Engineer: The target is the bacterial UPF0102 protein A2052_02450.

Target sequence: MDRAAIGKRGEIEAARFLESRGYKVLERNYRSRYGEIDLVARDGHTVVFIEVKTRGSDRFGTPLSSVDAKKQKKILLTSQFYIESNRLFDSDLRFDVVGIQINGGKLAFELVKNAFEATEG

Starting binder: MLDVKGMSIAEQFKLLREIVRIILEQKEEAEASESKREKAAMIDRISDAFLNIDDFDDFVNDFLRSQ

Computed backbone of the complex, before any changes:
Amino acid sequence: MDRAAIGKRGEIEAARFLESRGYKVLERNYRSRYGEIDLVARDGHTVVFIEVKTRGSDRFGTPLSSVDAKKQKKILLTSQFYIESNRLFDSDLRFDVVGIQINGGKLAFELVKNAFEATEG
Amino acid sequence: MLDVKGMSIAEQFKLLREIVRIILEQKEEAEASESKREKAAMIDRISDAFLNIDDFDDFVNDFLRSQ
């Protein structure tokens, strides 16, 4: 199974997990010329941009702030394009990570809310 | 003058969002399609500039002086 197929399966499972936690999934695999966002959802009034990590990824708690600043800015730009396209300028934003570990057909989920702080002054 | 280089990435992103909103809310004067192209071009410019702190600092301060 290639990486794209693994990523798509993980996205489907992450979306179901998030919905079970009260999120409303709005978009999957949103792309801009700077990068991609795996899932976009609402948690109440907050628009949440989600990265999905599956088997063999870094530990779930690796913050985006510890990653290359240019990569962070690309994710931020991609979220900004989503906001512009959907006219969500007044919405609160958040960046979450969903980790998925697959062990013998069982899925273990970990939700890290606010894994990347892009909206605090 | 803002000291953009002293801002966190979160603060820089807040500036980007506010400037993009201002650009998009600018009144259309001549032709709507031409105004939309000009707005899109300016948004492309600030987006590319956001990737480099020196470029973003320059863009933000030039933009604020023009307002």

Analyst: All structures and binding changes here are computed predictions, not measurements.

Engineer: Round 1 is E11R/L16V/D44N. Binder E11 has no stable contact, L16 grazes target L77, and D44 forms a salt bridge with target R33. What happens?

Analyst: The variant is a poorer predicted binder, so the starting design remains the template. N44 only brushes target R33, Y34 and F81, V16 loses touch, and R11 grazes target E120. Giving up the charge pair may hurt, but the edits cannot be separated.

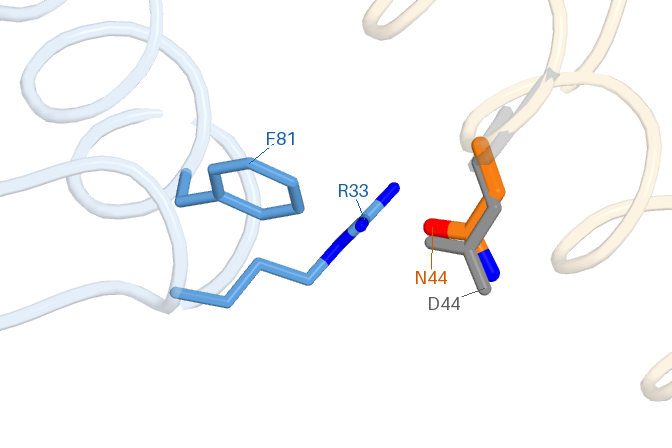
D44N beside target R33 and F81, with the old side chain gray, the new one orange and target residues blue. Only one of the repeated predictions is pictured each time, with dashes for its possible hydrogen bonds; the discussion ignores those that don't recur across predictions.

Engineer: Round 2 tries S47T in the binder's second helix, where serine rests against target Y34.

Analyst: That gives a poorer predicted binder and is dropped. T47 keeps Y34 and adds target L77, but binder R17 and V20 lose packing on target L93 and E84. Threonine's branch near the backbone may shift how the helices sit.

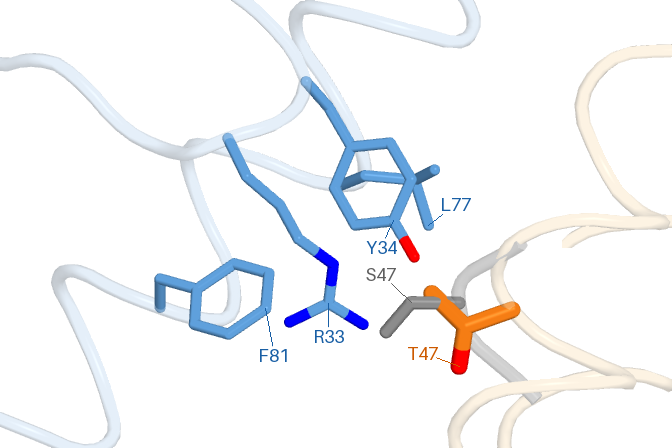
S47T with target R33, Y34, L77 and F81.

Engineer: What about D48E in round 3? Binder D48 pairs with target R33 and hydrogen bonds to Y34, including through a backbone link.

Analyst: Predicted binding is about the same, and the template stays. The longer E48 still hydrogen bonds to Y34 but loses the R33 bridge and the backbone link. Binder R21 picks up target F89 and D90, which may compensate.

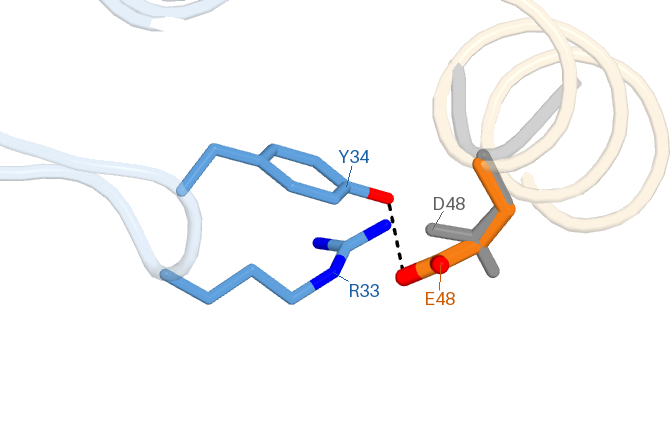
D48E with target R33 and Y34.

Engineer: Round 4 combines F13L/L16V/I43L. Binder F13 packs against target L76, Q80 and L93, while L16 and I43 just brush target L77 and E84, respectively.

Analyst: This is a far poorer predicted binder, and it is discarded. No reliable bound arrangement emerges, so there are no new contacts to read. Losing the broad aromatic ring is a plausible cause, though the other edits could contribute.

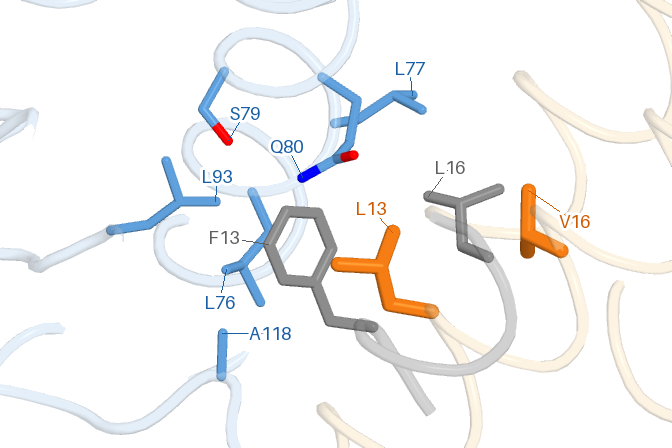
F13L/L16V near target L76, L77, Q80 and L93.

Engineer: Round 5 is F13L/L16I/D48N, replacing the same F13 and L16 along with D48, the partner of target R33 and Y34.

Analyst: Again the result is a far poorer predicted binder with no trustworthy placement, and the template stands. Both this round and the previous one shrink F13 and put a beta-branched residue, less suited to helices, at 16. Either change could be responsible.

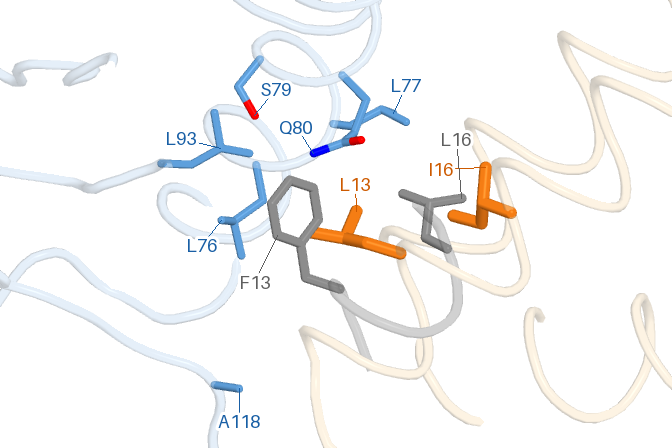
F13L/L16I near target L76, L77, Q80 and L93.

Engineer: In round 6 the edit is R17L, in the binder's first helix. The arginine hydrogen bonds to the backbone of target F89 and lies against L93.

Analyst: R17L makes a better predicted binder and becomes the template. Leucine packs on target Q80 and I83, and binder L16 and V20 also settle against Q80. A compact nonpolar side chain probably suits this face of the target helix, with no charge to bury.

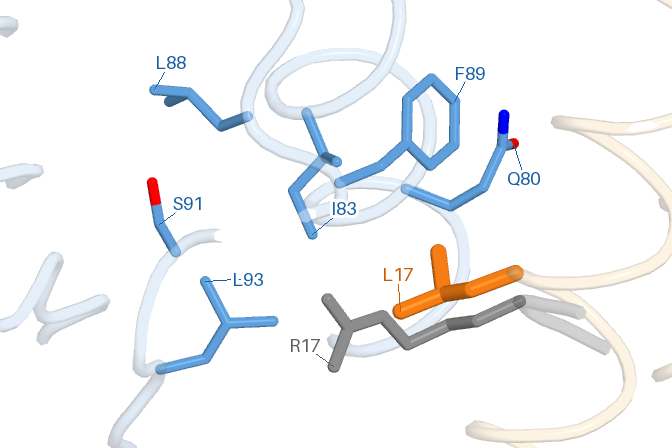
R17L with target Q80, I83, F89 and L93.

Engineer: Round 7 tests R21K. Binder R21 leans on target F89 and forms a salt bridge with D90.

Analyst: It is neither a better nor a poorer predicted binder, so arginine stays. Lysine keeps both interactions, presumably because it too offers a long hydrocarbon stem and a positive tip.

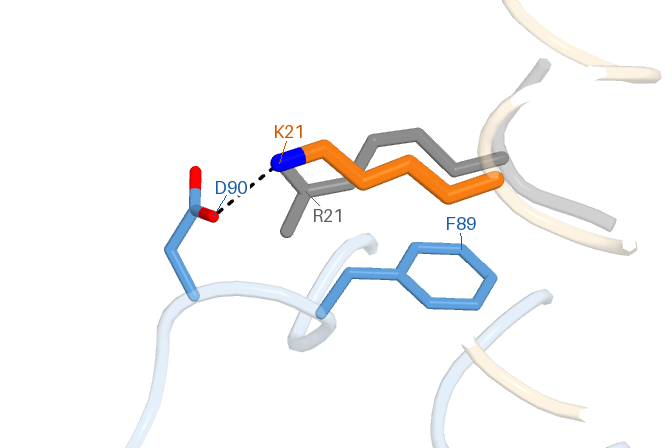
R21K with target F89 and D90.

Engineer: How does I9Q/E11T/D48N fare in round 8? Binder I9 grazes target A69, Q72 and L76, E11 has no lasting partner, and D48 holds target R33 and Y34.

Analyst: It comes out level in predicted binding and is not adopted. Q9 hydrogen bonds to target Q72 and the E117 backbone and packs on L76, while T11 stays free. N48 keeps a hydrogen bond to Y34 but loses R33. Gains and losses may cancel, but the D48 salt bridge appears dispensable here.

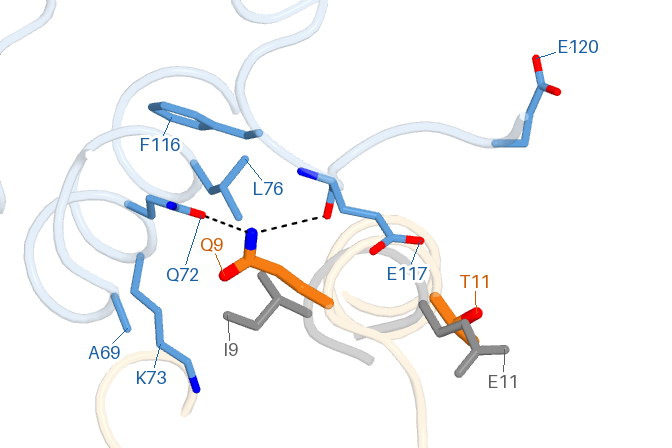
I9Q/E11T near target A69, Q72, L76 and E117.

Engineer: Round 9 brings E11M/L17A/S47A. Binder E11 is still unengaged, L17 sits on target Q80 and I83, and S47 on target Y34 and F81.

Analyst: A far poorer predicted binder results, and the edits are dropped. M11 reaches target E120 and A47 touches Y34 and L77, but A17 holds nothing steadily, and binder V20 loses target Q80 and F89. Removing the leucine's bulk is a likely cause, though it is not isolated.

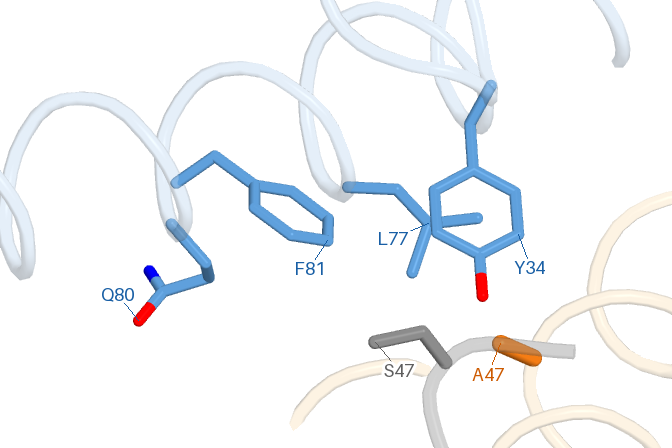
S47A with target Y34, L77, Q80 and F81.

Engineer: Round 10 is R21Y, replacing the arginine that meets target F89 and D90.

Analyst: Tyrosine yields a poorer predicted binder, so the template is unchanged. Y21 finds no stable contact. The ring cannot supply a charge for D90, and it apparently fails to take over the packing on F89.

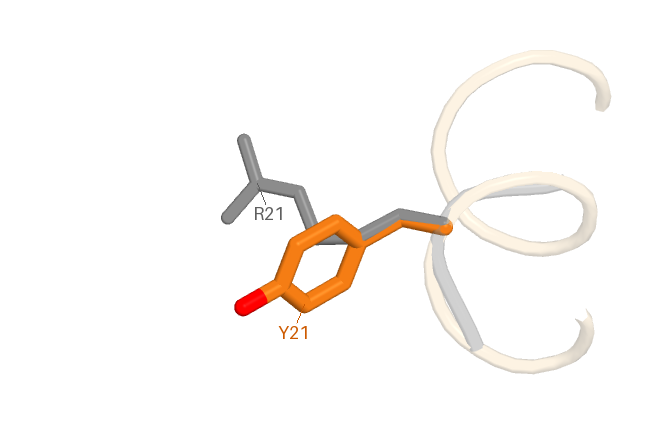
R21Y, with the old binder laid onto the new pose and no target residue close enough to draw.

Engineer: And R21N in round 11, with the same target F89 and D90 contacts at stake?

Analyst: It is also a poorer predicted binder and is set aside. The short, neutral asparagine engages neither residue. Taken with lysine and tyrosine, this suggests that the position needs reach and positive charge.

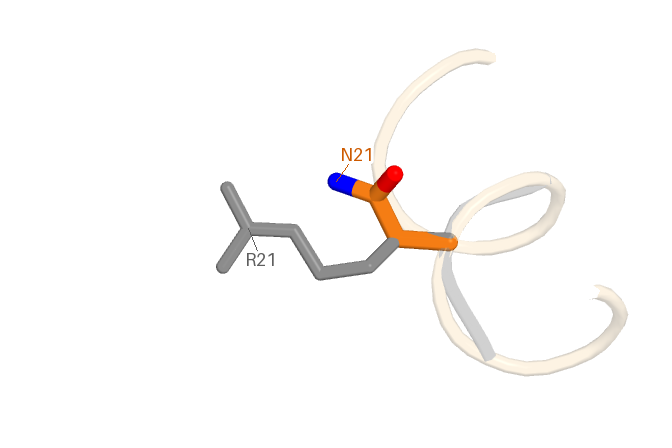
R21N, with the old binder laid onto the new pose and no target residue near enough to show.

Engineer: Round 12 joins A10M/R37E/S47R. Binder A10 touches target A118, R37 has no steady partner, and S47 lies against target Y34 and F81.

Analyst: Together they make a better predicted binder, which is the new template. M10 extends to target L76, F95, F116 and E117. R47 lies along target Y34, L77 and F81, hydrogen bonds to Q80 and pairs with E84. E37 makes no stable contact, while binder K14 gains a salt bridge to target E117. Longer side chains probably fill space that alanine and serine leave open, but no single edit can take the credit.

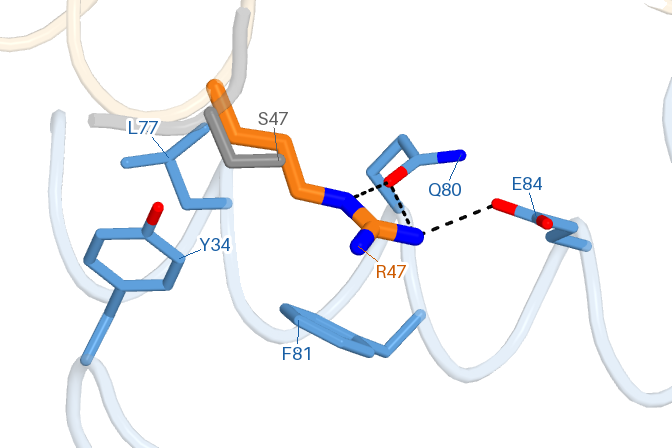
S47R with target Y34, L77, Q80, F81 and E84.

Engineer: Round 13 tries K14L, at the lysine that now pairs with target E117.

Analyst: Predicted binding hardly moves, and K14 stays. Leucine has no stable target contact, so the salt bridge seems to contribute little, as is common for charge pairs exposed to water.

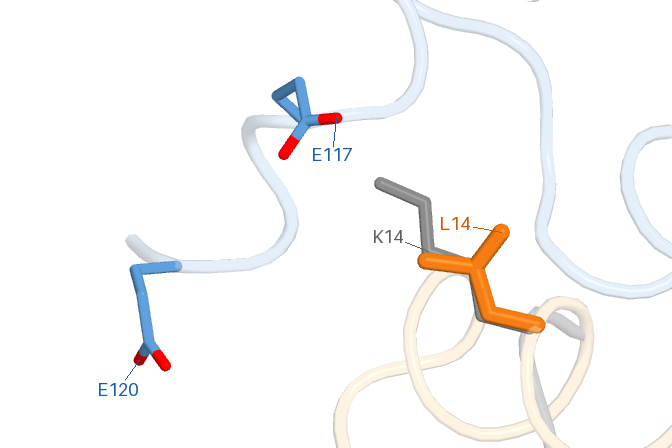
K14L with target E117 and E120.

Engineer: Round 14 applies R21K to the current template, where R21 packs on target F89, hydrogen bonds to its backbone and pairs with D90.

Analyst: The two are comparable predicted binders, so nothing is carried forward. K21 keeps the packing and the D90 bridge, while the backbone bond and binder K14's bridge disappear. Charge and reach again seem sufficient.

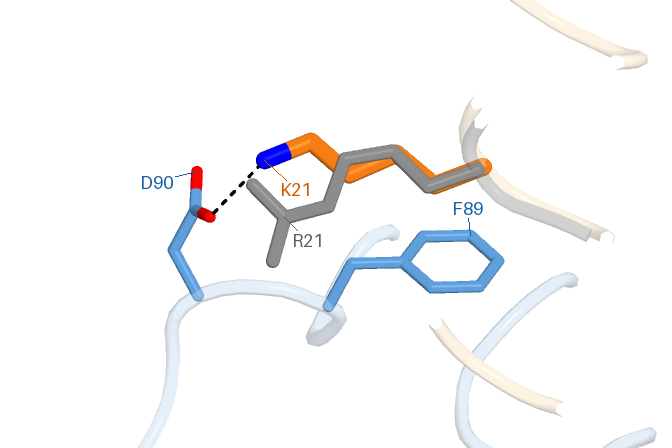
R21K beside target F89 and D90.

Engineer: What does R47Y do in round 15? Binder R47 covers target Y34, L77 and F81 and makes polar links to Q80 and E84.

Analyst: It is an equally good predicted binder, or nearly so, and the template keeps arginine. Tyrosine covers the same hydrophobic patch without the polar links. Covering that patch with a large side chain may matter more than charge, although contacts elsewhere shift too.

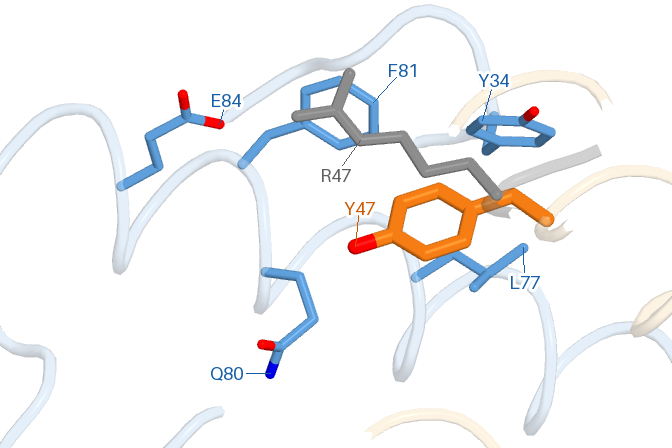
R47Y with target Y34, L77, Q80, F81 and E84.

Engineer: Round 16 is L16I alone. Binder L16 only skims target L77 and Q80.

Analyst: The swap produces a poorer predicted binder and is not kept. I16 skims the same residues, so the contacts do not explain the loss. Beta branching may disturb the binder's own helix packing, which could also contribute in the earlier rounds with valine or isoleucine here.

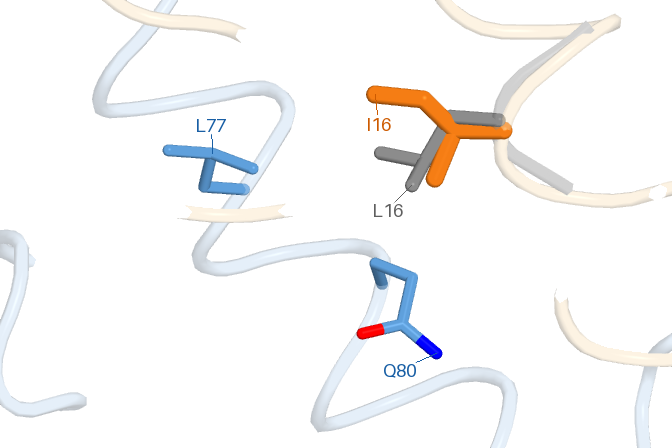
L16I with target L77 and Q80.

Engineer: For round 17, take F50Q. Binder F50 packs against target K73, L76 and L77, with a backbone hydrogen bond to K73.

Analyst: Glutamine leaves a far poorer predicted binder, so F50 stays. Q50 retains only the L77 contact. A flexible polar side chain probably cannot replace a ring that covers leucines and the hydrocarbon stem of a lysine.

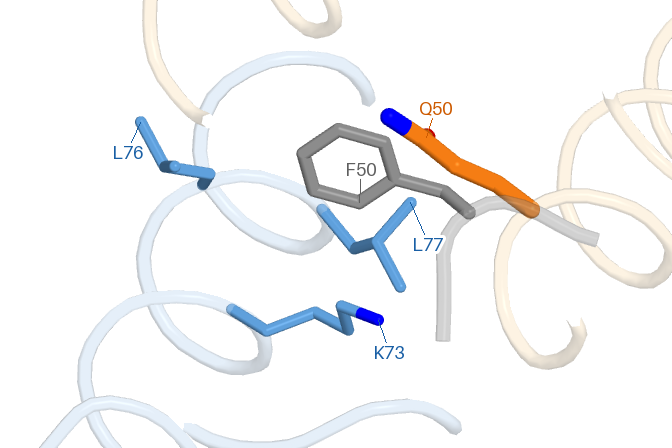
F50Q with target K73, L76 and L77.

Engineer: Round 18 is I9V/L16A/D44E. Binder I9 packs on target A69 and K73, L16 brushes target L77 and Q80, and D44 pairs with target R33.

Analyst: This combination is a far poorer predicted binder and is discarded. V9 keeps only K73, A16 just grazes Q80, and E44 preserves the salt bridge. Such modest contact changes hardly explain the drop. Trimming L16 may loosen the binder's core, but that edit is not isolated.

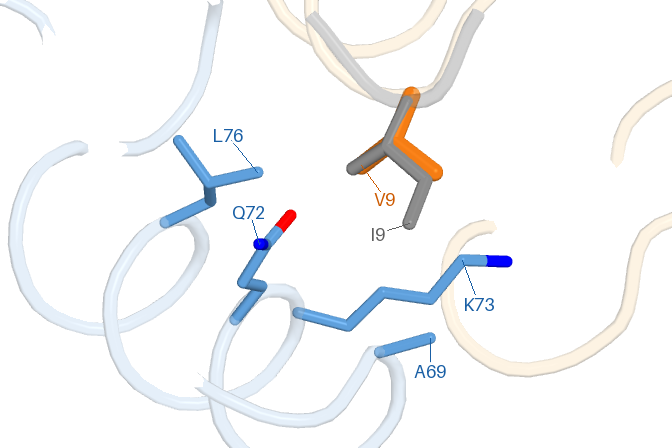
I9V with target A69, Q72, K73 and L76.

Engineer: Which design is best overall?

Analyst: The round 12 template, carrying A10M/R17L/R37E/S47R. It is a better predicted binder than the start, and its interface is modelled with confidence.

Its sequence: MLDVKGMSIMEQFKLLLEIVRIILEQKEEAEASESKEEKAAMIDRIRDAFLNIDDFDDFVNDFLRSQ

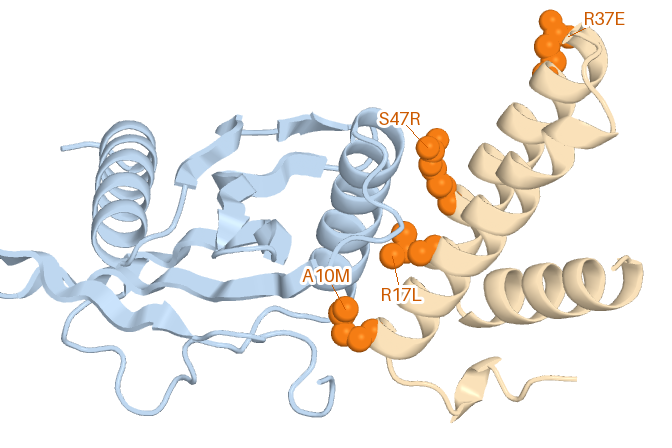
The whole final complex, with the target pale blue, the binder pale orange and side chains that differ from the start as orange spheres.

Engineer: So what does this target want from a binder?

Analyst: The predictions favor nonpolar coverage of the target helix running through K73, L76, L77, Q80 and I83. On the binder, that means phenylalanine at 50, leucine at 17 and probably phenylalanine at 13. They favor a large side chain at 47, arginine or tyrosine, over target Y34, L77 and F81. Methionine at 10, reaching target F95 and F116, looks useful, though it is never tested alone.

Binder position 21 favors arginine or lysine for target F89 and D90, whereas the salt bridges from 14 and 48 appear optional. The evidence for an acid at 44 is less clear. The predictions argue against glutamine at 50, neutral replacements at 21, threonine at 47 and, less certainly, shrinking 13 or 17. They also favor keeping leucine at 16, even though it makes little contact with the target.